User: Here is my target, the N-terminal domain of a bacterial ATP synthase F1 delta/epsilon subunit: MINCIITSFKKTIVYKNVQNIILPAFSGQMQILPGHAESFILLRKGNIFLRQLNKEDEIIQNINGECHIKNDVVTIIL

Here is my starting design, a 70-residue minibinder: GIEPTAKVSKKELKKLLKKVKPKSKEMRRIARFLKFILENMGEDENGEAEAVFASAEQLEKIKAEVEKNQ

Folding the sequences together gives this model.
């Protein structure tokens, strides 16, 4: 499972038990699954989709965000 | 599809960040991203830490933008 931390100027939210994440990467949509190797990603404008265990999907708008993936922790700064 | 990744050393990232002139919104965004990488890479006891960019194309575009704005 993935832990996803999303930070904006307004707030920081931690999403636990995330099954997958879809990111708006420069080359298109990018799916992040558990076990993804450490990577740094500059995001383009678009929606971030989080699928959580036993919860409705979360959709987060991104304009100029960036992302770090390491050890099943996905950190997104909006 | 499968996208090519790119590895960049800590030394290369610091050199690239020094070239960034934060005169435009785009250059400030690039500086923020490079600082974010440097802060999150951790330390390698051998001093050879590398960051992996999920897109080699993105790295090339960043380098080109920095060169244009020196």
């Amino acid at each position: 499972m993935i832990n996803c931390i999303i930070t904006s100027f307004k707030k920081t939210i931690v999403y636990k038990n995330v099954q997958n994440i879809i990111l708006p990467a420069f080359s298109g949509q990018m799916q992040i699954l558990p076990g993804h190797a450490e990577s740094f990603i500059l995001l383009r404008k678009g929606n971030i989709f989080l699928r959580q265990l036993n919860k409705e999907d979360e959709i987060i708008q991104n304009i100029n965000g960036e992302c770090h993936i390491k050890n099943d922790v996905v950190t997104i700064i909006l | 599809g499968i996208e090519p990744t790119a590895k960049v050393s800590k030394k290369e990232l610091k050199k690239l960040l020094k070239k960034v002139k934060p005169k435009s919104k785009e250059m400030r965004r690039i500086a923020r991203f490079l600082k974010f990488i440097l802060e999150n890479m951790g330390e390698d006891e051998n001093g050879e830490a590398e960051a992996v960019f999920a897109s080699a194309e993105q790295l090339e575009k960043i380098k080109a933008e920095v060169e244009k704005n020196q």

Where does it sit?

Advisor: On a target face built from strands carrying F40, L42, E66, H68 and I77, bordered by loop residues F26, S27 and N64. The binder lays helix 2 across it and pairs strand 2 with the backbone of target F40. All structures and binding outcomes here are computed, not measured.

User: Take E3S and A51W. Binder E3 hydrogen-bonds to target S27, and A51 rests on target F40. Is this mutant predicted to be stronger or weaker than the start?

Advisor: Weaker. S3 has no steady contact. W51 still touches target F40, but binder A54 loses its backbone hydrogen bond to that residue, so the bulky ring may disturb the strand pairing.

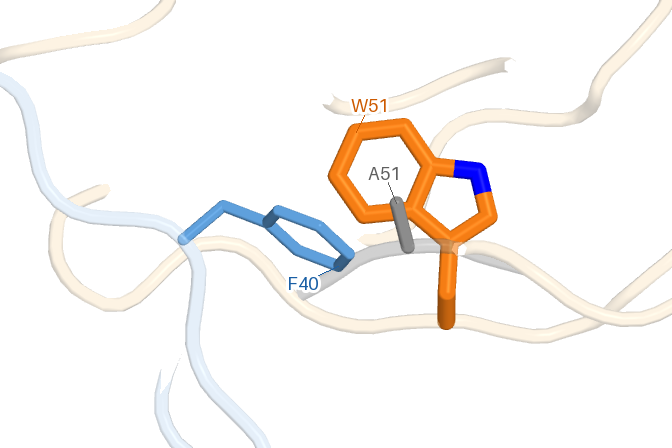
A51W beside target F40, with the old side chain gray, the new one orange and target residues blue. These views use one predicted model apiece and draw its polar contacts as dashes; only those that persist from model to model count as bonds in the text.

User: Next, E3D with V52R, where V52 pairs its backbone with target F40. Does the modelled mutant hold on more tightly?

Advisor: Seemingly yes, and it becomes the best design so far. D3 lets go of target S27, while R52 keeps the pairing and adds a hydrogen bond to the backbone of target E38. That may help, though neither edit is isolated.

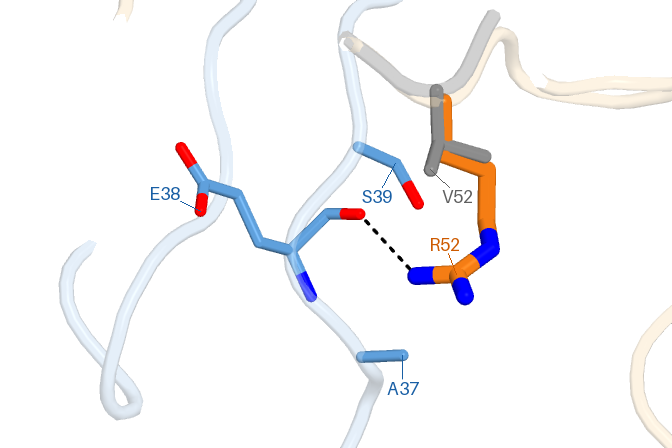
V52R with target A37, E38 and S39.

User: In helix 2, R29 meets target L43 and N64, and F33 covers target F40, I41, L42 and E66. Loop residue A54 touches target M30, F40 and I41. What do R29V, F33V and A54I do to predicted affinity?

Advisor: They lower it sharply, and no reliable pose emerges. Shrinking F33 plausibly empties the middle of the interface, but the other edits could share the blame.

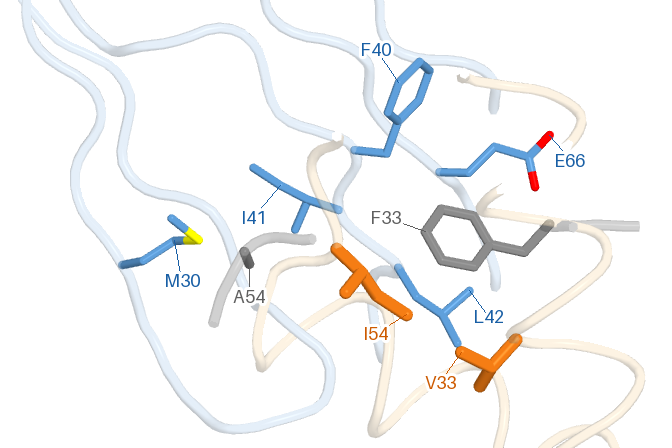
F33V and A54I laid onto the earlier design's pose, with target M30, F40, I41, L42 and E66.

User: Now I37V, R52V and E57K. I37 leans on target F40, R52 bonds to target E38 and F40, and E57 in helix 3 touches target S27. How would you describe the predicted impact?

Advisor: Positive, most likely, so these carry forward. V37 stays on target F40, V52 keeps the backbone pairing, and K57 and binder Q58 touch target F26. Better packing there may contribute, and the arginine's extra bond appears dispensable.

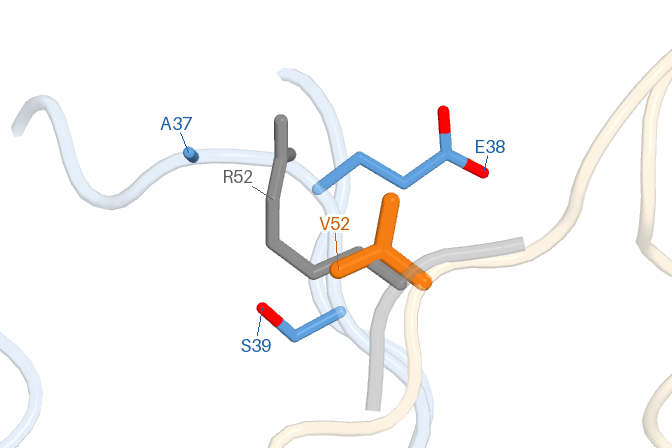
R52V with target A37, E38 and S39.

User: Loop residue T5 has no steady contact. Helix 3's Q58 and K61 lie against target F26, and Q58 also touches and hydrogen-bonds to target L42. Do T5P, Q58L and K61R make a better binder in the prediction?

Advisor: Yes, and this is now the best design so far. P5 stays clear, R61 rests on target F26, and L58 packs against target F26 and L42 without the hydrogen bond. Leucine plausibly suits that greasy pair better. Binder R32 also trades a backbone bond from target N64 to L78.

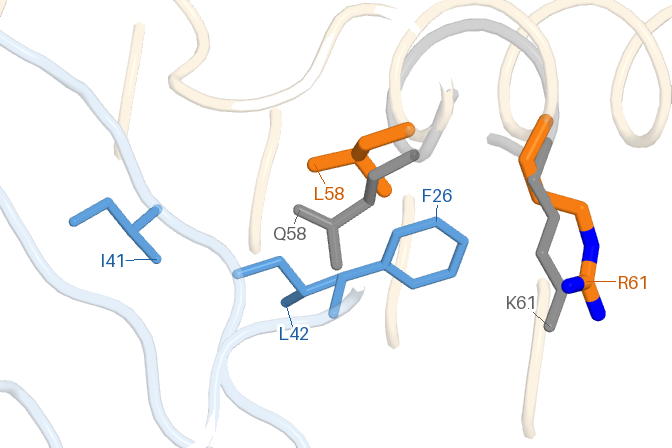
Q58L and K61R with target F26, I41 and L42.

User: Consider R29Q, A51L and K57I. R29 bonds to target L43's backbone and touches N64, A51 sits on target F40, and K57 now only grazes target F26. Is the prediction stronger or weaker than the best design so far?

Advisor: Much weaker. Q29 touches only target L42, L51 stays on target F40, and I57 has no steady contact. Binder D3 loses a hydrogen bond to target S27 that the best design so far makes. Crowding at 51 is one possible cause.

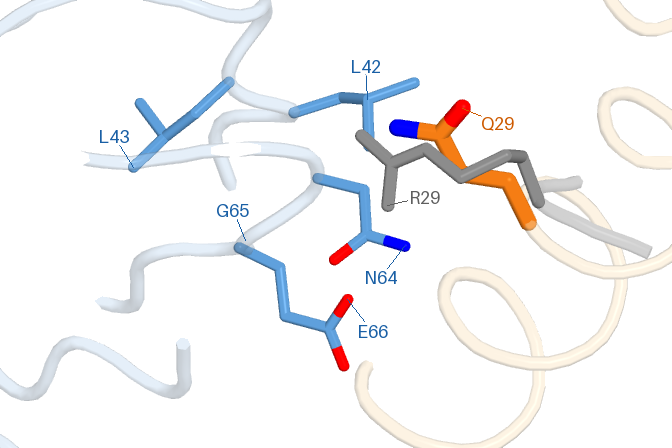
R29Q with target L42, L43, N64, G65 and E66.

User: What about K19E, N46D and K63R, at positions with no steady target contact? Is the computed hold tighter?

Advisor: Seemingly not; the grip stays similar, so the edits are not kept. The new side chains also stay off the target, which probably explains why the charge changes matter little.

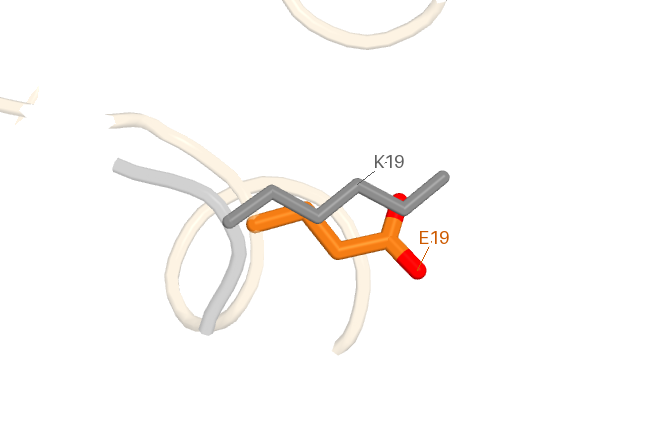
K19E, with no target residue close enough to draw.

User: R32 in helix 2 forms a salt bridge with target E66 and bonds to target N64 and L78. Loop residue S55 skims target F26 and S27, and L58 packs on target F26 and L42. What do R32W, S55D and L58E do to expected affinity?

Advisor: They lower it. W32 hardly reaches target E66, though D55 gains hydrogen bonds to target F26 and S27. E58 keeps leucine's partners, but placing a charge against those hydrophobic side chains may be costly.

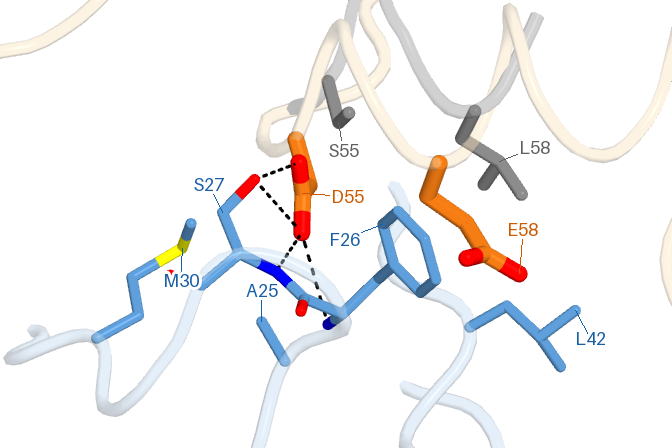
S55D and L58E with target A25, F26, S27, M30 and L42.

User: Try R29G and N40D, both in helix 2. R29 contacts target L43 and N64, and binder N40 touches target F40. What is the predicted impact?

Advisor: Strongly negative, most likely. G29 only brushes target L42, and D40 brings a negative charge near target E38. Repulsion and a glycine-loosened helix could both contribute.

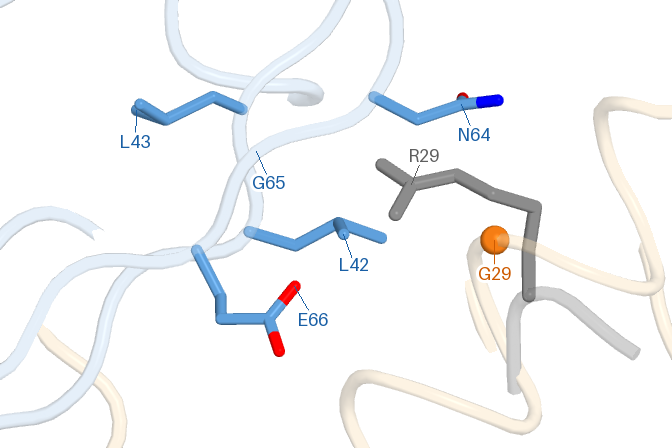
R29G with target L42, L43, N64, G65 and E66.

User: F33 spans target F40, I41, L42 and E66, binder N40 touches target F40, and R61 touches target F26. Do F33N, N40I and R61D give a better modelled binder?

Advisor: No, a far worse one, with no dependable pose. This again happens with F33 replaced, suggesting that the hydrophobic centre needs its ring, although other edits accompany it both times.

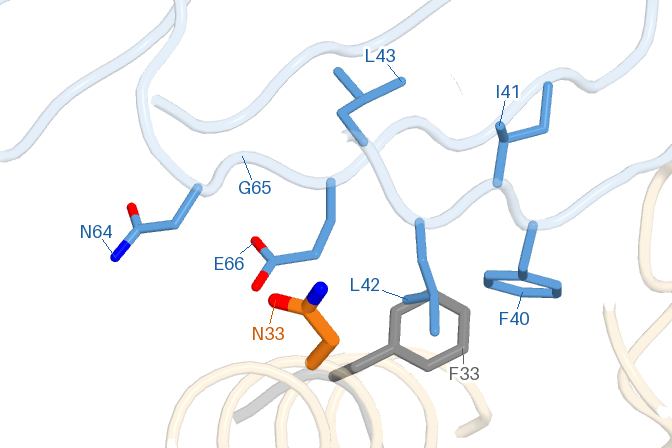
F33N with target F40, I41, L42, L43, N64, G65 and E66.

User: Next are D3L, F36Y and A51S. D3 bonds to target S27, helix 2's F36 nestles among target F40, E66, C67, H68 and I77, and A51 touches target F40. Is the mutant predicted stronger or weaker?

Advisor: Far weaker. L3 loses the bond, and S51 touches target E38 and F40. Y36 hydrogen-bonds to target H68 but leaves E66 and C67, so its hydroxyl may displace a well-seated ring.

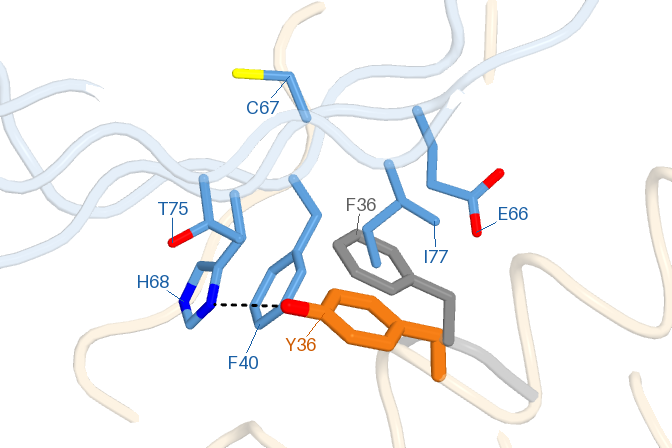
F36Y with target F40, E66, C67, H68, T75 and I77.

User: And M27K, R29K and F36L? Binder M27 has no steady contact, R29 meets target L43 and N64, and F36 reaches from target F40 to I77. Does the model show a tighter hold?

Advisor: Seemingly not; the grip loosens greatly. K27 stays clear, and K29 bonds to target L43 and N64. L36 keeps only target E66 and I77, so leucine probably underfills the ring's place.

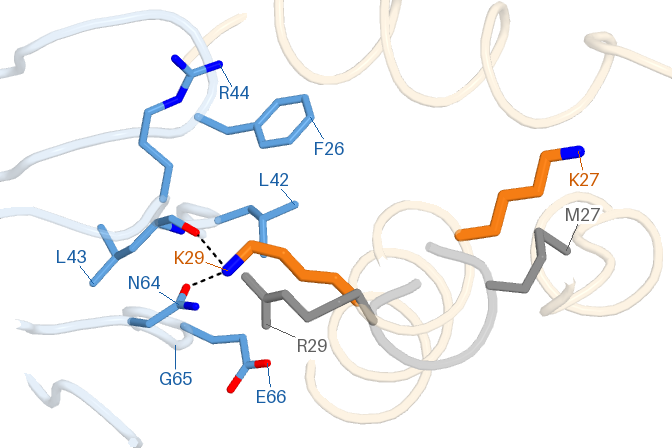
R29K and M27K with target F26, L42, L43, R44, N64, G65 and E66.

User: Binder loop residue M41 and A51 both touch target F40, and R61 touches target F26. What do M41W, A51I and R61F do to computed affinity?

Advisor: They lower it greatly. All three keep their partners, and W41 adds target E38, while binder R32 loses some contact with target E66 and L78. The contacts don't clearly explain so large a drop; crowding around target F40 is possible.

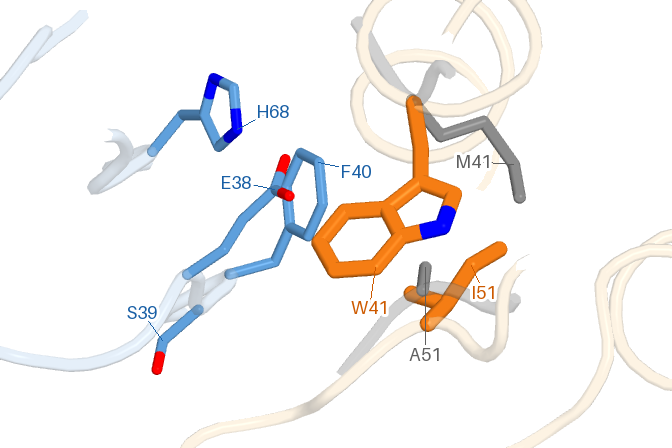
M41W and A51I with target E38, S39, F40 and H68.

User: Now A51L, S55E and K57I. A51 rests on target F40, S55 skims target F26 and S27, and K57 grazes target F26. How would you describe the expected impact?

Advisor: Very negative, most likely. L51 stays on target F40, I57 makes no steady contact, and E55 bonds to target S27 as binder D3 lets go. Both mutants carrying A51L and K57I fare badly, which casts suspicion on that pair without separating them.

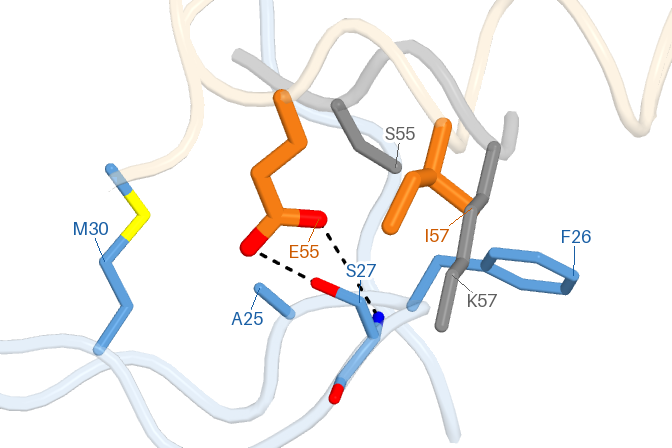
S55E and K57I with target A25, F26, S27 and M30.

User: R29 contacts target L43 and N64, R32 forms the salt bridge to target E66, and F53 in strand 2 brushes target F40. Do R29Y, R32E and F53I make a better predicted binder?

Advisor: No, it is about the same, and they are not kept. Y29 packs against target N64, E32 scarcely touches target E66, and I53 still brushes target F40. Neither arginine seems essential, though tyrosine's packing might offset a loss.

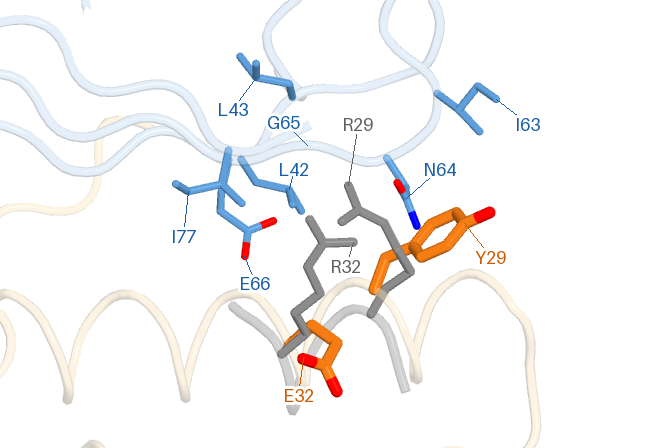
R29Y and R32E with target L42, L43, I63, N64, G65, E66 and I77.

User: Take D3T and F53M, where D3 bonds to target S27 and F53 just reaches target F40. Is the prediction stronger or weaker?

Advisor: Much weaker. T3 touches target S27 without the hydrogen bond, and M53 remains marginal. The contacts don't explain this, since the previous mutant loses that bond with little effect.

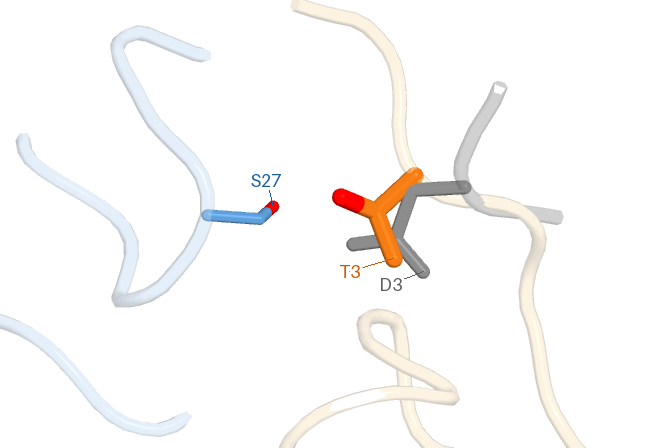
D3T with target S27.

User: F36 sits among target F40, E66, C67, H68 and I77, while K57 grazes target F26 and R61 packs against it. With F36M, K57E and R61Q, is the modelled hold tighter?

Advisor: Seemingly not; it is far looser. E57 skims target S27 and Q61 stays on target F26. M36 retains only target F40 and E66. Every replacement of F36 covers less of this patch, a plausible shared cause of their poor results.

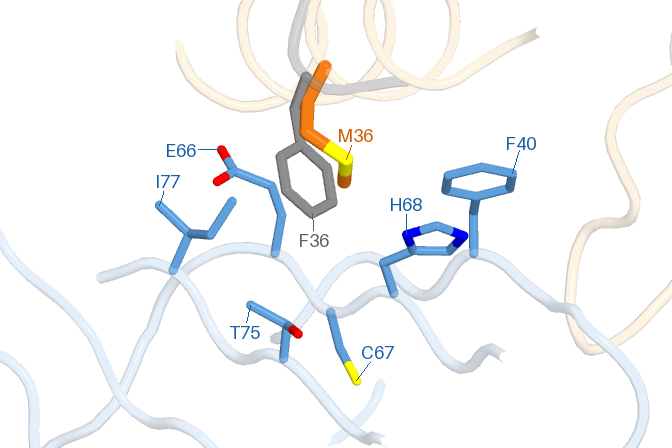
F36M with target F40, E66, C67, H68, T75 and I77.

User: V37 touches target F40, L58 touches target F26 and L42, and R61 touches target F26. What does restoring the original residues with V37I, L58Q and R61K do to predicted affinity?

Advisor: It lowers it. All three keep their partners, and Q58 regains its backbone bond to target L42. This fits a preference for hydrophobic packing at 58, though the edit is not isolated.

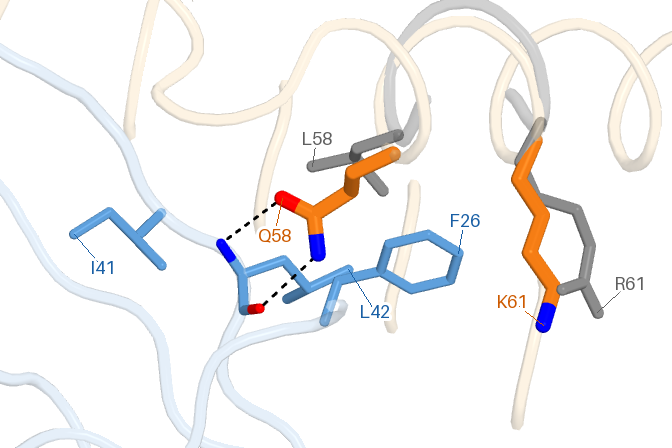
L58Q and R61K with target F26, I41 and L42.

User: Which design comes out best overall?

Advisor: The one carrying E3D, T5P, I37V, E57K, Q58L and K61R, with valine restored at 52. It has a confidently modelled interface and is predicted to bind far better than the start.

Its sequence is: GIDPPAKVSKKELKKLLKKVKPKSKEMRRIARFLKFVLENMGEDENGEAEAVFASAKLLERIKAEVEKNQ

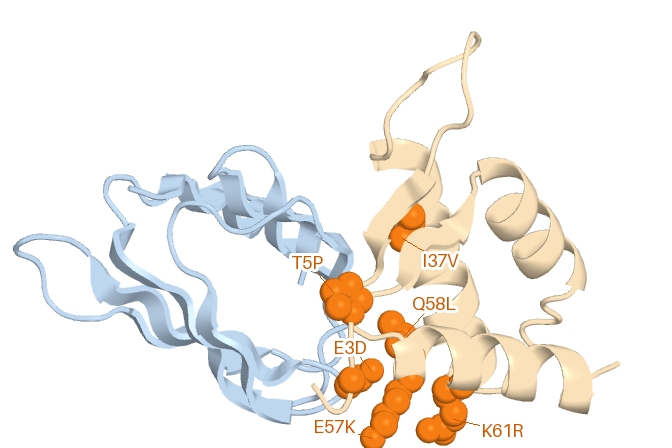
The final complex, with the target pale blue, the binder pale orange and side chains that differ from the start as orange spheres.

User: What does this target want from a binder?

Advisor: The predictions favor phenylalanine at binder positions 33 and 36, covering the target's strands around F40, L42 and I77. They favor backbone pairing from binder 52 and 54 to target F40, with alanine at 51 and valine at 37 alongside. Against target F26 and L42, they favor leucine at 58 with arginine at 61.

The polar rim looks more flexible. Binder D3 bonds to target S27, and R29 and R32 serve the edge near target N64 and E66, but one mutant gives up both arginines at little predicted cost.

Edits always come in groups, so single-position lessons are inferences. Still, the predictions argue against replacing either central phenylalanine or A51, putting a polar side chain at 58, or placing an acid at binder 40 near target E38.